Q: The target is a disease resistance R13L4/SHOC-2-like LRR domain-containing protein from Gossypium, possibly just one domain of it.

Target sequence: MNLRGTIPSQLGKLSFLLSLDLSSNNFYGHLPTELGQLHRLRIIQLSYNGLNGEIPTWLGNLHRVQRLEMKNNNFTGTIHQTLVNMSNLEILNLEFNQLSVQAPSSIVNISSLKAIDPIK

Starting binder: DIIEEFVKELSGITDNPEFLKKVKDVFKPIFKKIDFISEEKIKKILNDFKKQIEDAQKAKPDDDDDDDEPELKGFSLKL

Folding the sequences together gives this model.
């Protein structure tokens, strides 16, 4: 069943979440800044939606995230240098968005990173 | 009210009043903001969440009241 709407900011109050999966729905709009409050998150799956805006800088505050899947959305702009603060990140997938092909050179310095899918 | 009934069910599993209040106050506006979500889907999401709470209680054999905090157990949410 394909859910639709903007992502509710109240999800940021669920501080106990280790995994958030909103993938394969019809969510649109920007990622709410309140999700930056979910400091226990390890897995974020947002692929296959209509999300837009830039990749938020507050993702850099989520130091426990190991997997970030944002494939097949409408994200625009550049990948900000703050993402290097995701020191536990192992899998990053930003394919099939409207991102600039220039990633910050410092993103390759994430020591835990095991796989990065092409930005496309 | 599906959320009120769910909170009553949770009170049989945990007696943490701050956690029960957070579940009530947070899920109600979340489900109101999502288009095309049915009561059946809401019940499915809440039952999955309840099952995770029950499974977390079983996985800690030294289960005491101090360890009933939701942040110690950690959960997944899929919409």
């Amino acid at each position: 069943m394909n859910l639709r709407g903007t992502i509710p900011s109240q999800l940021g109050k669920l501080s106990f979440l280790l995994s958030l999966d909103l993938s394969s729905n019809n969510f649109y709009g920007h990622l709410p800044t309140e999700l930056g409050q979910l400091h226990r998150l390890r897995i974020i799956q947002l692929s296959y939606n209509g999300l837009n805006g830039e990749i938020p800088t507050w993702l850099g505050n989520l130091h426990r995230v190991q997997r970030l899947e944002m494939k097949n959305n409408n994200f625009t702009g550049t990948i900000h240098q703050t993402l290097v603060n995701m020191s536990n990140l192992e899998i990053l997938n930003l394919e099939f968005n409207q991102l600039s092909v220039q990633a910050p050179s410092s993103i390759v310095n994430i020591s835990s990173l095991k796989a990065i899918d092409p930005i496309k | 009210d599906i959320i009120e009934e769910f909170v009553k069910e949770l009170s049989g599993i945990t007696d943490n009043p701050e956690f029960l209040k957070k579940v009530k106050d947070v899920f109600k506006p979340i489900f109101k903001k999502i288009d095309f979500i049915s009561e059946e889907k809401i019940k499915k999401i809440l039952n999955d969440f309840k099952k995770q709470i029950e499974d977390a209680q079983k996985a800690k054999p030294d289960d005491d009241d101090d360890d009933d905090e939701p942040e110690l157990k950690g959960f997944s949410l899929k919409l």

A: All the structures and binding outcomes here come from computation, and none has been measured.

Q: What happens on changing the binder's phenylalanine 36 to alanine?

A: Predicted binding is about the same, so the starting design remains the parent, the best so far. Loop residue Phe36 rests against target Arg4, while alanine makes no lasting contact, and binder Ile34 loses target Phe27. The ring seems dispensable.

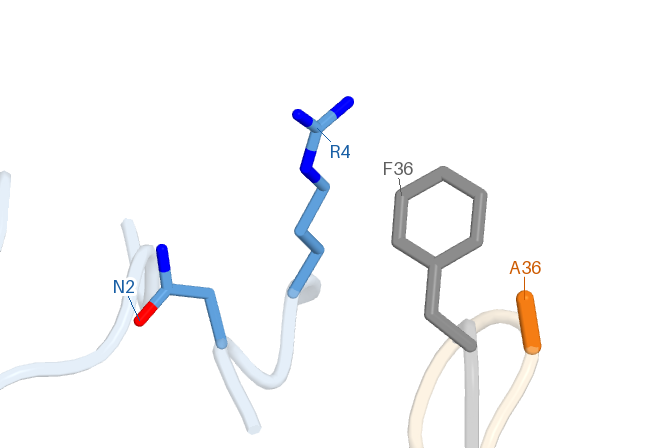
Phenylalanine 36 to alanine beside target Asn2 and Arg4, with the old side chain gray, the new one orange and target residues blue. The close-ups each come from a single predicted structure, whose polar contacts are dashed; the discussion ignores those that don't recur across predictions.

Q: What about valine 26 to phenylalanine with lysine 78 to histidine?

A: This candidate ranks far lower. In the parent, Val26 on the second helix nestles against target Gln10, Lys13 and Leu14, and Lys78 on the strand meets target Asp21. The candidate cannot be placed reliably, so its contacts are unknown. A ring may crowd the valine's site, but either edit could be responsible.

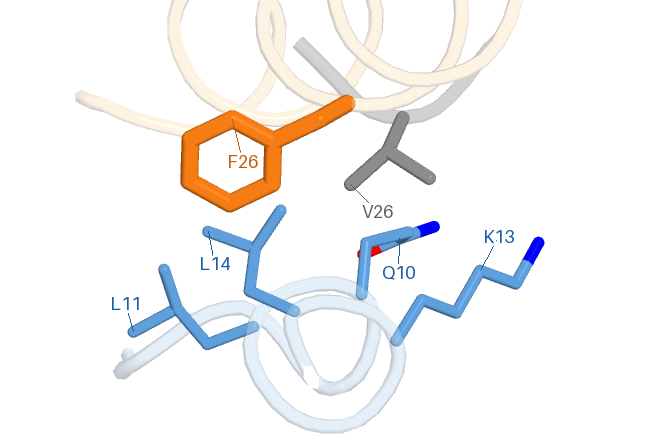
Valine 26 to phenylalanine, with target Gln10, Leu11, Lys13 and Leu14.

Q: And phenylalanine 75 to tyrosine with serine 76 to leucine?

A: Predicted binding is weaker. On the binder's strand, Tyr75 still lies against target Phe16 but loses the backbone hydrogen bond to target Ser19. Leu76 presses on that polar serine, which Ser76 only grazes. The pair may disturb the strand's alignment.

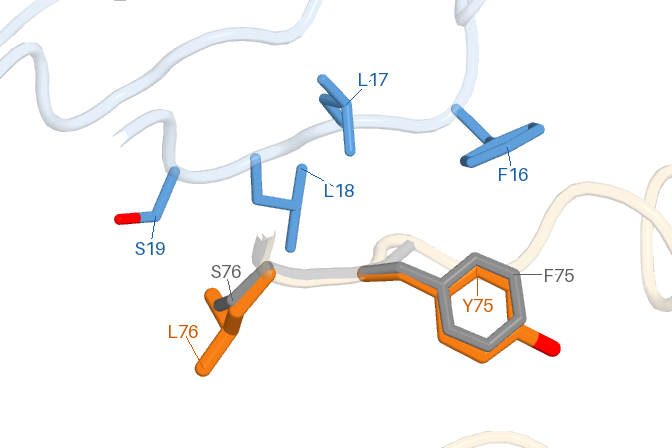
Phenylalanine 75 to tyrosine and serine 76 to leucine, with target Phe16 through Ser19.

Q: How does lysine 32 to glutamine with isoleucine 45 to valine fare?

A: It is predicted to bind more tightly and becomes the parent. These positions, on the second and third helices, have no stable contact with the target before or after, so the contacts leave the gain unexplained.

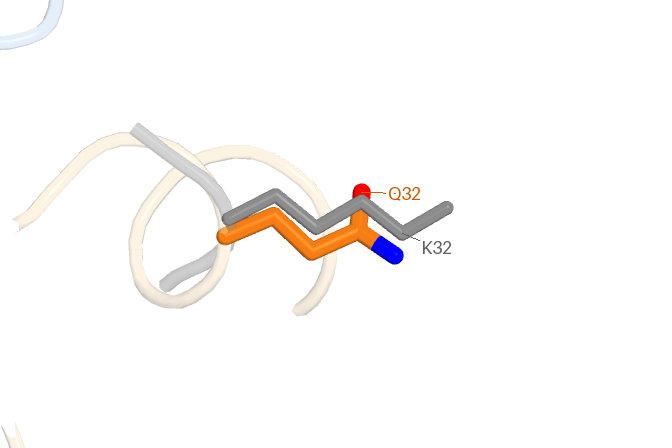
Lysine 32 to glutamine, with no target residue close enough to draw.

Q: What does glutamate 39 to aspartate do?

A: The ranking hardly moves, and the parent stays. The edit shortens a third-helix side chain while keeping its charge, and neither version engages the target.

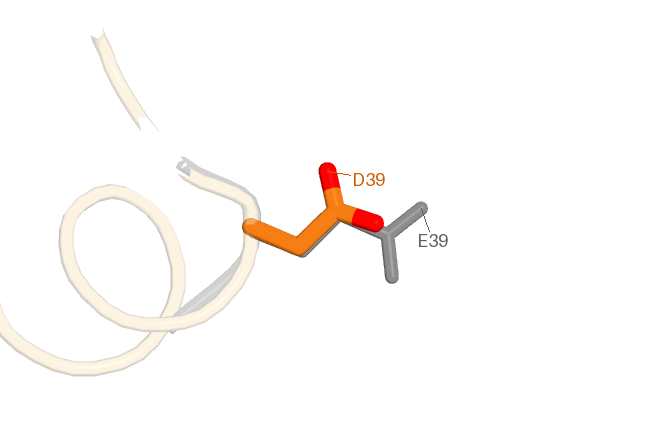
Glutamate 39 to aspartate, with no target residue nearby.

Q: What about isoleucine 37 to proline with aspartate 67 to proline?

A: Predicted binding is essentially unchanged, so neither loop edit is kept. Ile37 rests on target Leu3, which Pro37 only brushes, while position 67 goes from no contact to grazing target Arg64. Binder Phe36 shifts from target Arg4 to Leu3, perhaps replacing the lost hydrophobic contact.

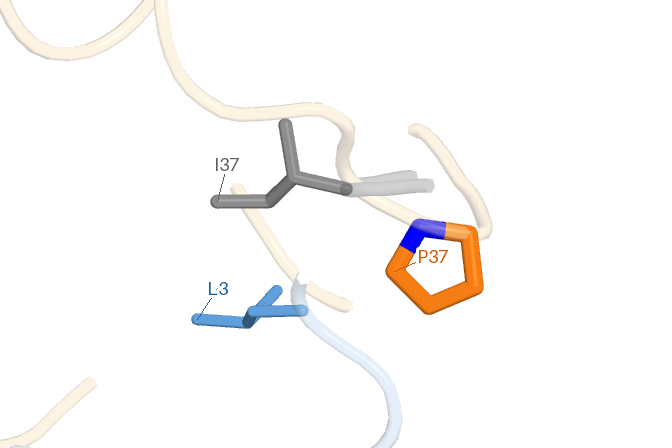
Isoleucine 37 to proline near target Leu3, with the old binder laid onto the new pose.

Q: And lysine 33 to leucine with lysine 78 to glutamine?

A: The candidate ranks lower. On the second helix, Lys33 reaches target Pro8 and Gln10, whereas leucine keeps only Pro8. Gln78 still touches target Asp21 but offers that acid no positive charge. Either loss could matter.

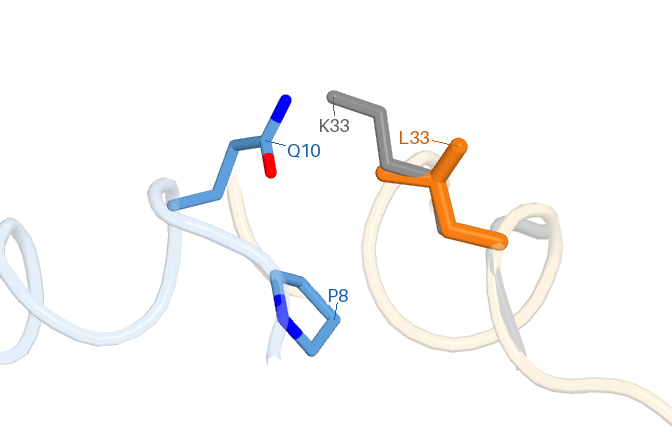
Lysine 33 to leucine, with target Pro8 and Gln10.

Q: What comes of lysine 28 to alanine?

A: It ranks level with the parent and is not kept. Neither residue at this second-helix position holds a contact with the target, which fits the outcome.

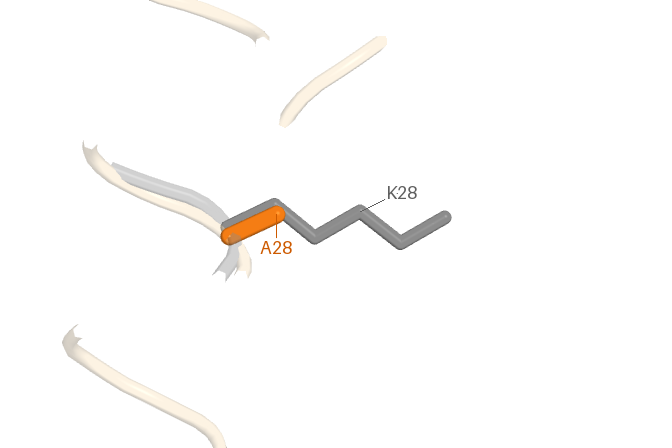
Lysine 28 to alanine, with no target residue in range.

Q: How about lysine 22 to proline with phenylalanine 36 to isoleucine?

A: The pair is predicted to bind more weakly. Position 22 trades a hydrogen bond to target Ser15 for contact with target Phe16. Ile36 still meets target Arg4, but binder Ile34 loses target Pro8. Proline lacks a backbone amide hydrogen and may unsettle the second helix, though its effect is not isolated.

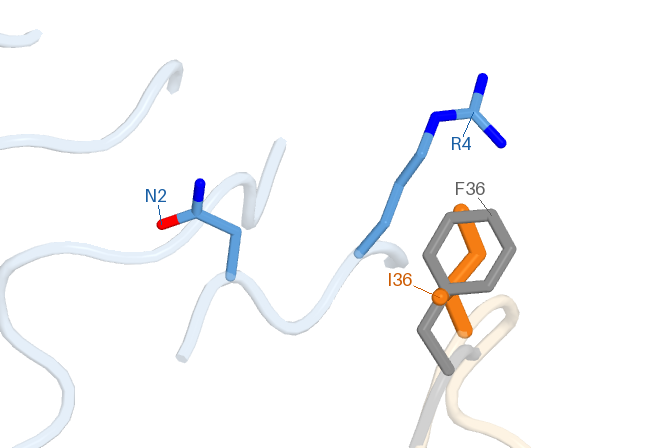
Phenylalanine 36 to isoleucine, with target Asn2 and Arg4.

Q: What follows from isoleucine 34 to leucine with aspartate 35 to threonine?

A: Predicted binding weakens. Leu34 keeps target Pro8 and Phe27 but loses Leu3. Asp35 holds target Arg4 through a salt bridge and a backbone hydrogen bond, and neutral Thr35 makes neither. Binder Val26 and Phe27 also lose target Gln10 and Leu14, respectively, suggesting that this loop helps seat the helix.

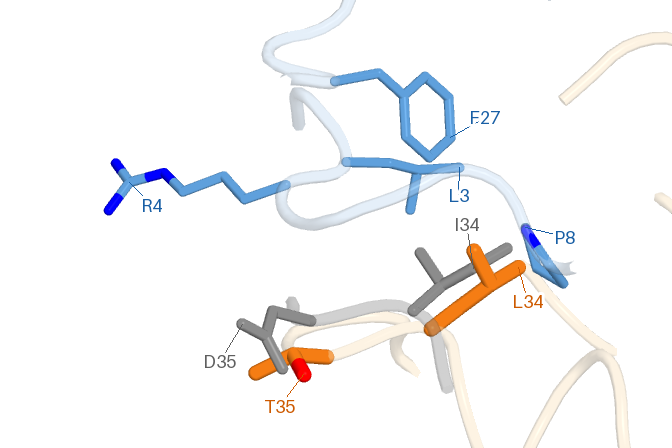
Isoleucine 34 to leucine and aspartate 35 to threonine, with target Leu3, Arg4, Pro8 and Phe27.

Q: And glutamate 39 to aspartate, now with serine 76 to aspartate?

A: Predicted binding is stronger, and both edits pass into the parent. Asp76 settles against target Ser19, where Ser76 only skims it, and binder Lys78 gains a salt bridge to target Asp21. Asp39 still makes no contact and changes little alone, which points to Asp76, plausibly because a carboxylate suits a neighboring hydroxyl.

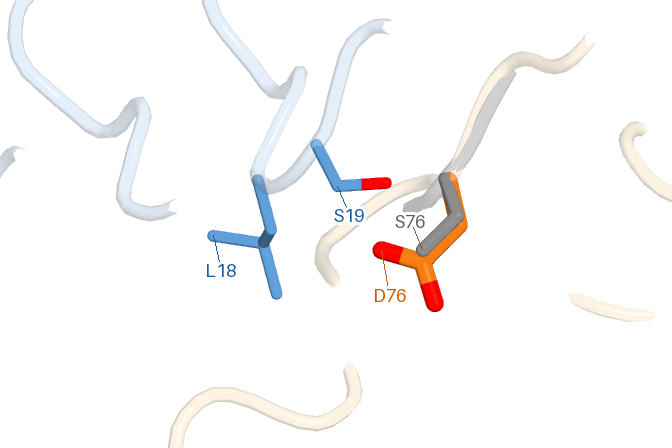
Serine 76 to aspartate, with target Leu18 and Ser19.

Q: What about aspartate 35 to glutamate with lysine 78 to aspartate?

A: It ranks about the same, leaving the parent in place. Glu35 preserves the interactions with target Arg4, while Asp78 replaces the salt bridge to target Asp21 with two negative charges close together. Binder Leu79 loses a backbone hydrogen bond to target Asn25, and binder Leu72 gains one to target Arg40. Gains and losses may cancel.

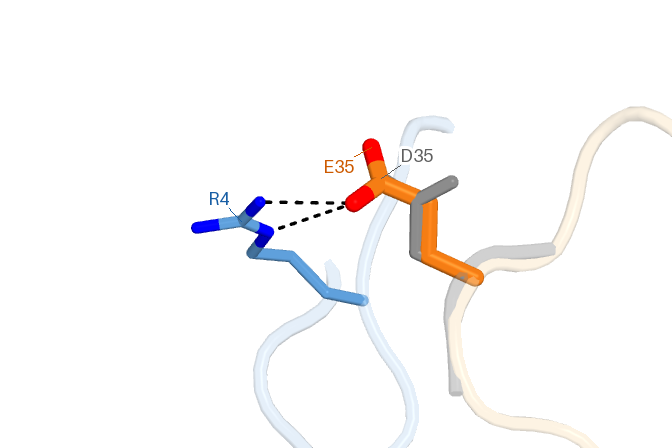
Aspartate 35 to glutamate, with target Arg4.

Q: How does aspartate 25 to valine fare?

A: It is predicted to bind more weakly. Neither residue steadily touches the target, and binder Leu72 gains the bond to target Arg40, so contacts do not explain the drop. Valine's low helix propensity might cost the second helix some stability.

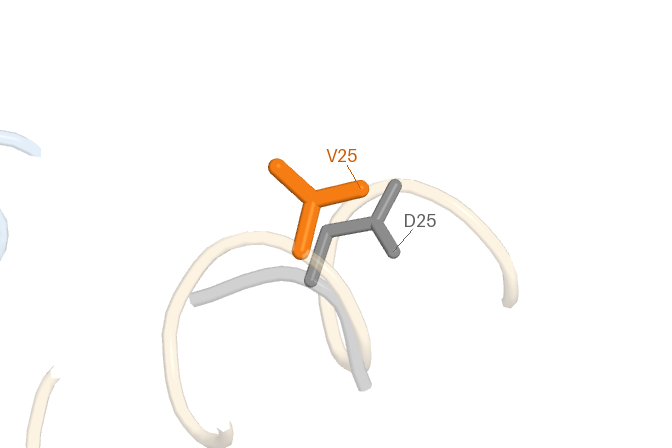
Aspartate 25 to valine, with no target residue nearby.

Q: And phenylalanine 36 to tyrosine with aspartate 76 to serine?

A: This ranks lower. Tyr36 lies on target Arg4 as phenylalanine does. Ser76 returns to glancing contact with target Leu17 and Ser19, and binder Lys78 loses its salt bridge to target Asp21. That supports a role for Asp76, although tyrosine may share the blame.

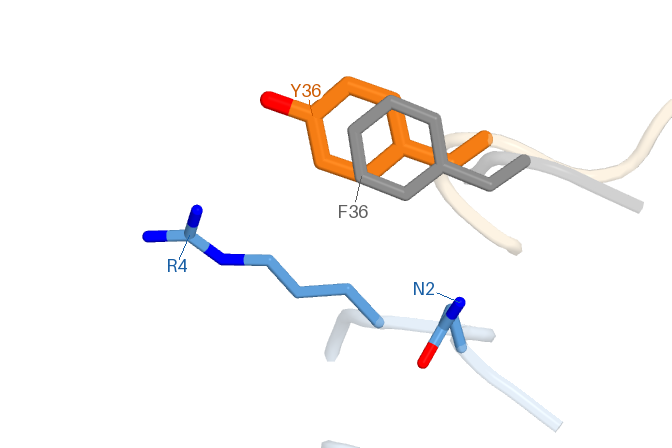
Phenylalanine 36 to tyrosine, with target Asn2 and Arg4.

Q: What does isoleucine 30 to phenylalanine do?

A: Predicted binding is much weaker. Ile30, on the second helix, fits against target Pro8, Gln10 and Leu11, and the ring loses Gln10. Binder Ile34 also leaves target Pro8 and binder Lys78 loses its salt bridge, though binder Leu79 gains target Leu3. The ring is probably too bulky and shifts the interface.

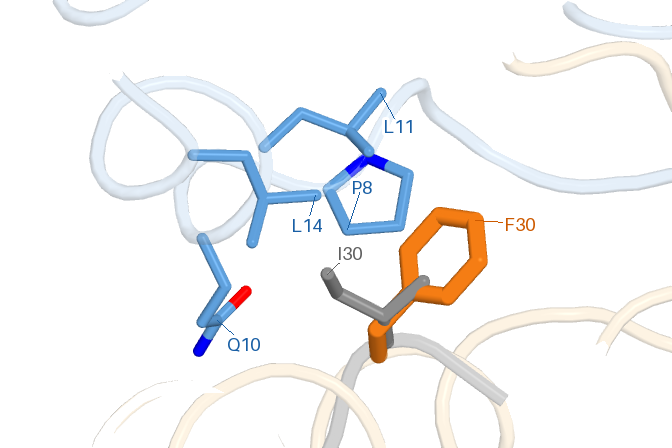
Isoleucine 30 to phenylalanine, with target Pro8, Gln10, Leu11 and Leu14.

Q: What about isoleucine 34 to valine?

A: The candidate ranks lower. Valine touches the same target residues, Leu3, Pro8 and Phe27, but with one carbon fewer it probably fills this hydrophobic patch less well.

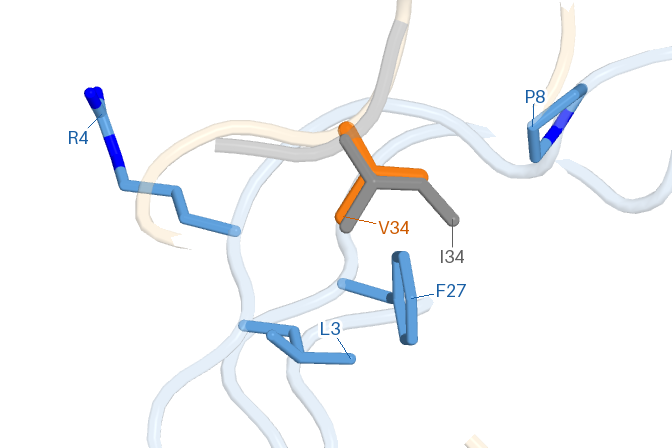
Isoleucine 34 to valine, with target Leu3, Arg4, Pro8 and Phe27.

Q: And phenylalanine 75 to glutamine?

A: It is predicted to bind far more weakly. Gln75 keeps the backbone hydrogen bonds to target Phe16 and Leu18 and still lies against Phe16, but loses target Leu17. Backbone pairing seems insufficient here, since a polar amide covers this nonpolar surface poorly compared with a phenyl ring.

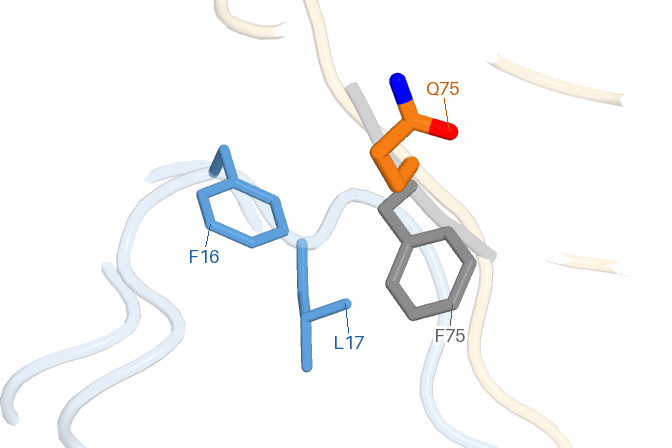
Phenylalanine 75 to glutamine, with target Phe16 and Leu17.

Q: What happens with phenylalanine 19 to lysine?

A: It ranks higher and becomes the parent. Although Phe19 on the second helix touches target Phe16 in the starting design, neither residue has a lasting contact in this comparison. Binder Leu72 gains the bond to target Arg40, but that also appears in candidates that do not improve, so the cause is unclear.

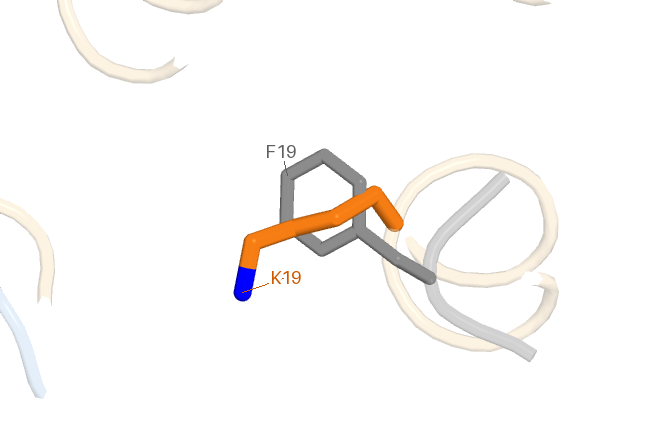
Phenylalanine 19 to lysine, with no target residue close enough to draw.

Q: How about lysine 28 to alanine with lysine 78 to aspartate?

A: This ranks far lower and is dropped. In the parent, Lys28 is free of the target and Lys78 lies against target Asp21, but no trustworthy arrangement emerges for the candidate. Repulsion between the aspartates is conceivable, yet each edit appears in an earlier candidate with little change in rank. The combination or the newer parent may matter.

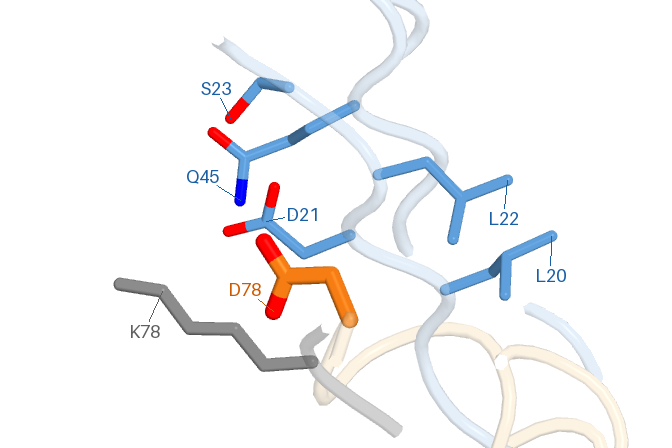
Lysine 78 to aspartate, laid onto the earlier design's pose, with target Leu20, Asp21, Leu22, Ser23 and Gln45.

Q: Which design ranks highest overall?

A: The one carrying phenylalanine 19 to lysine, lysine 32 to glutamine, glutamate 39 to aspartate, isoleucine 45 to valine and serine 76 to aspartate. Its predicted binding is far stronger than the starting design's, and its interface is modelled with confidence.

Final binder: DIIEEFVKELSGITDNPEKLKKVKDVFKPIFQKIDFISDEKIKKVLNDFKKQIEDAQKAKPDDDDDDDEPELKGFDLKL

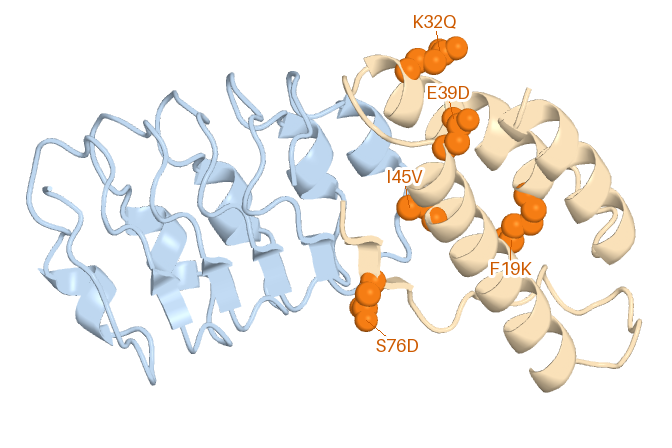
The final complex, with the target pale blue, the binder pale orange and side chains that differ from the start as orange spheres.

Q: What does this target want from a binder?

A: The predictions favor a helix, a loop and a strand working together. On the helix, aliphatic Val26 and Ile30 cover the target between Pro8 and Leu14, and Lys33 hydrogen-bonds to target Gln10. The loop does best with isoleucine at 34, against target Leu3, Pro8 and Phe27, and an acid at 35 for target Arg4.

The strand pairs with the target's backbone between Phe16 and Asp21. It favors phenylalanine at 75 and apparently aspartate at 76, beside target Ser19, while the unedited Leu77 and Leu79 add hydrophobic contact. Lysine is the safest choice at 78, opposite target Asp21.

The predictions argue against a bulky ring at binder position 30, a smaller side chain at 34, a polar one at 75 and valine at 25. Less certainly, because they come in paired edits, they also disfavor a ring at 26, proline at 22 and losing the acid at 35.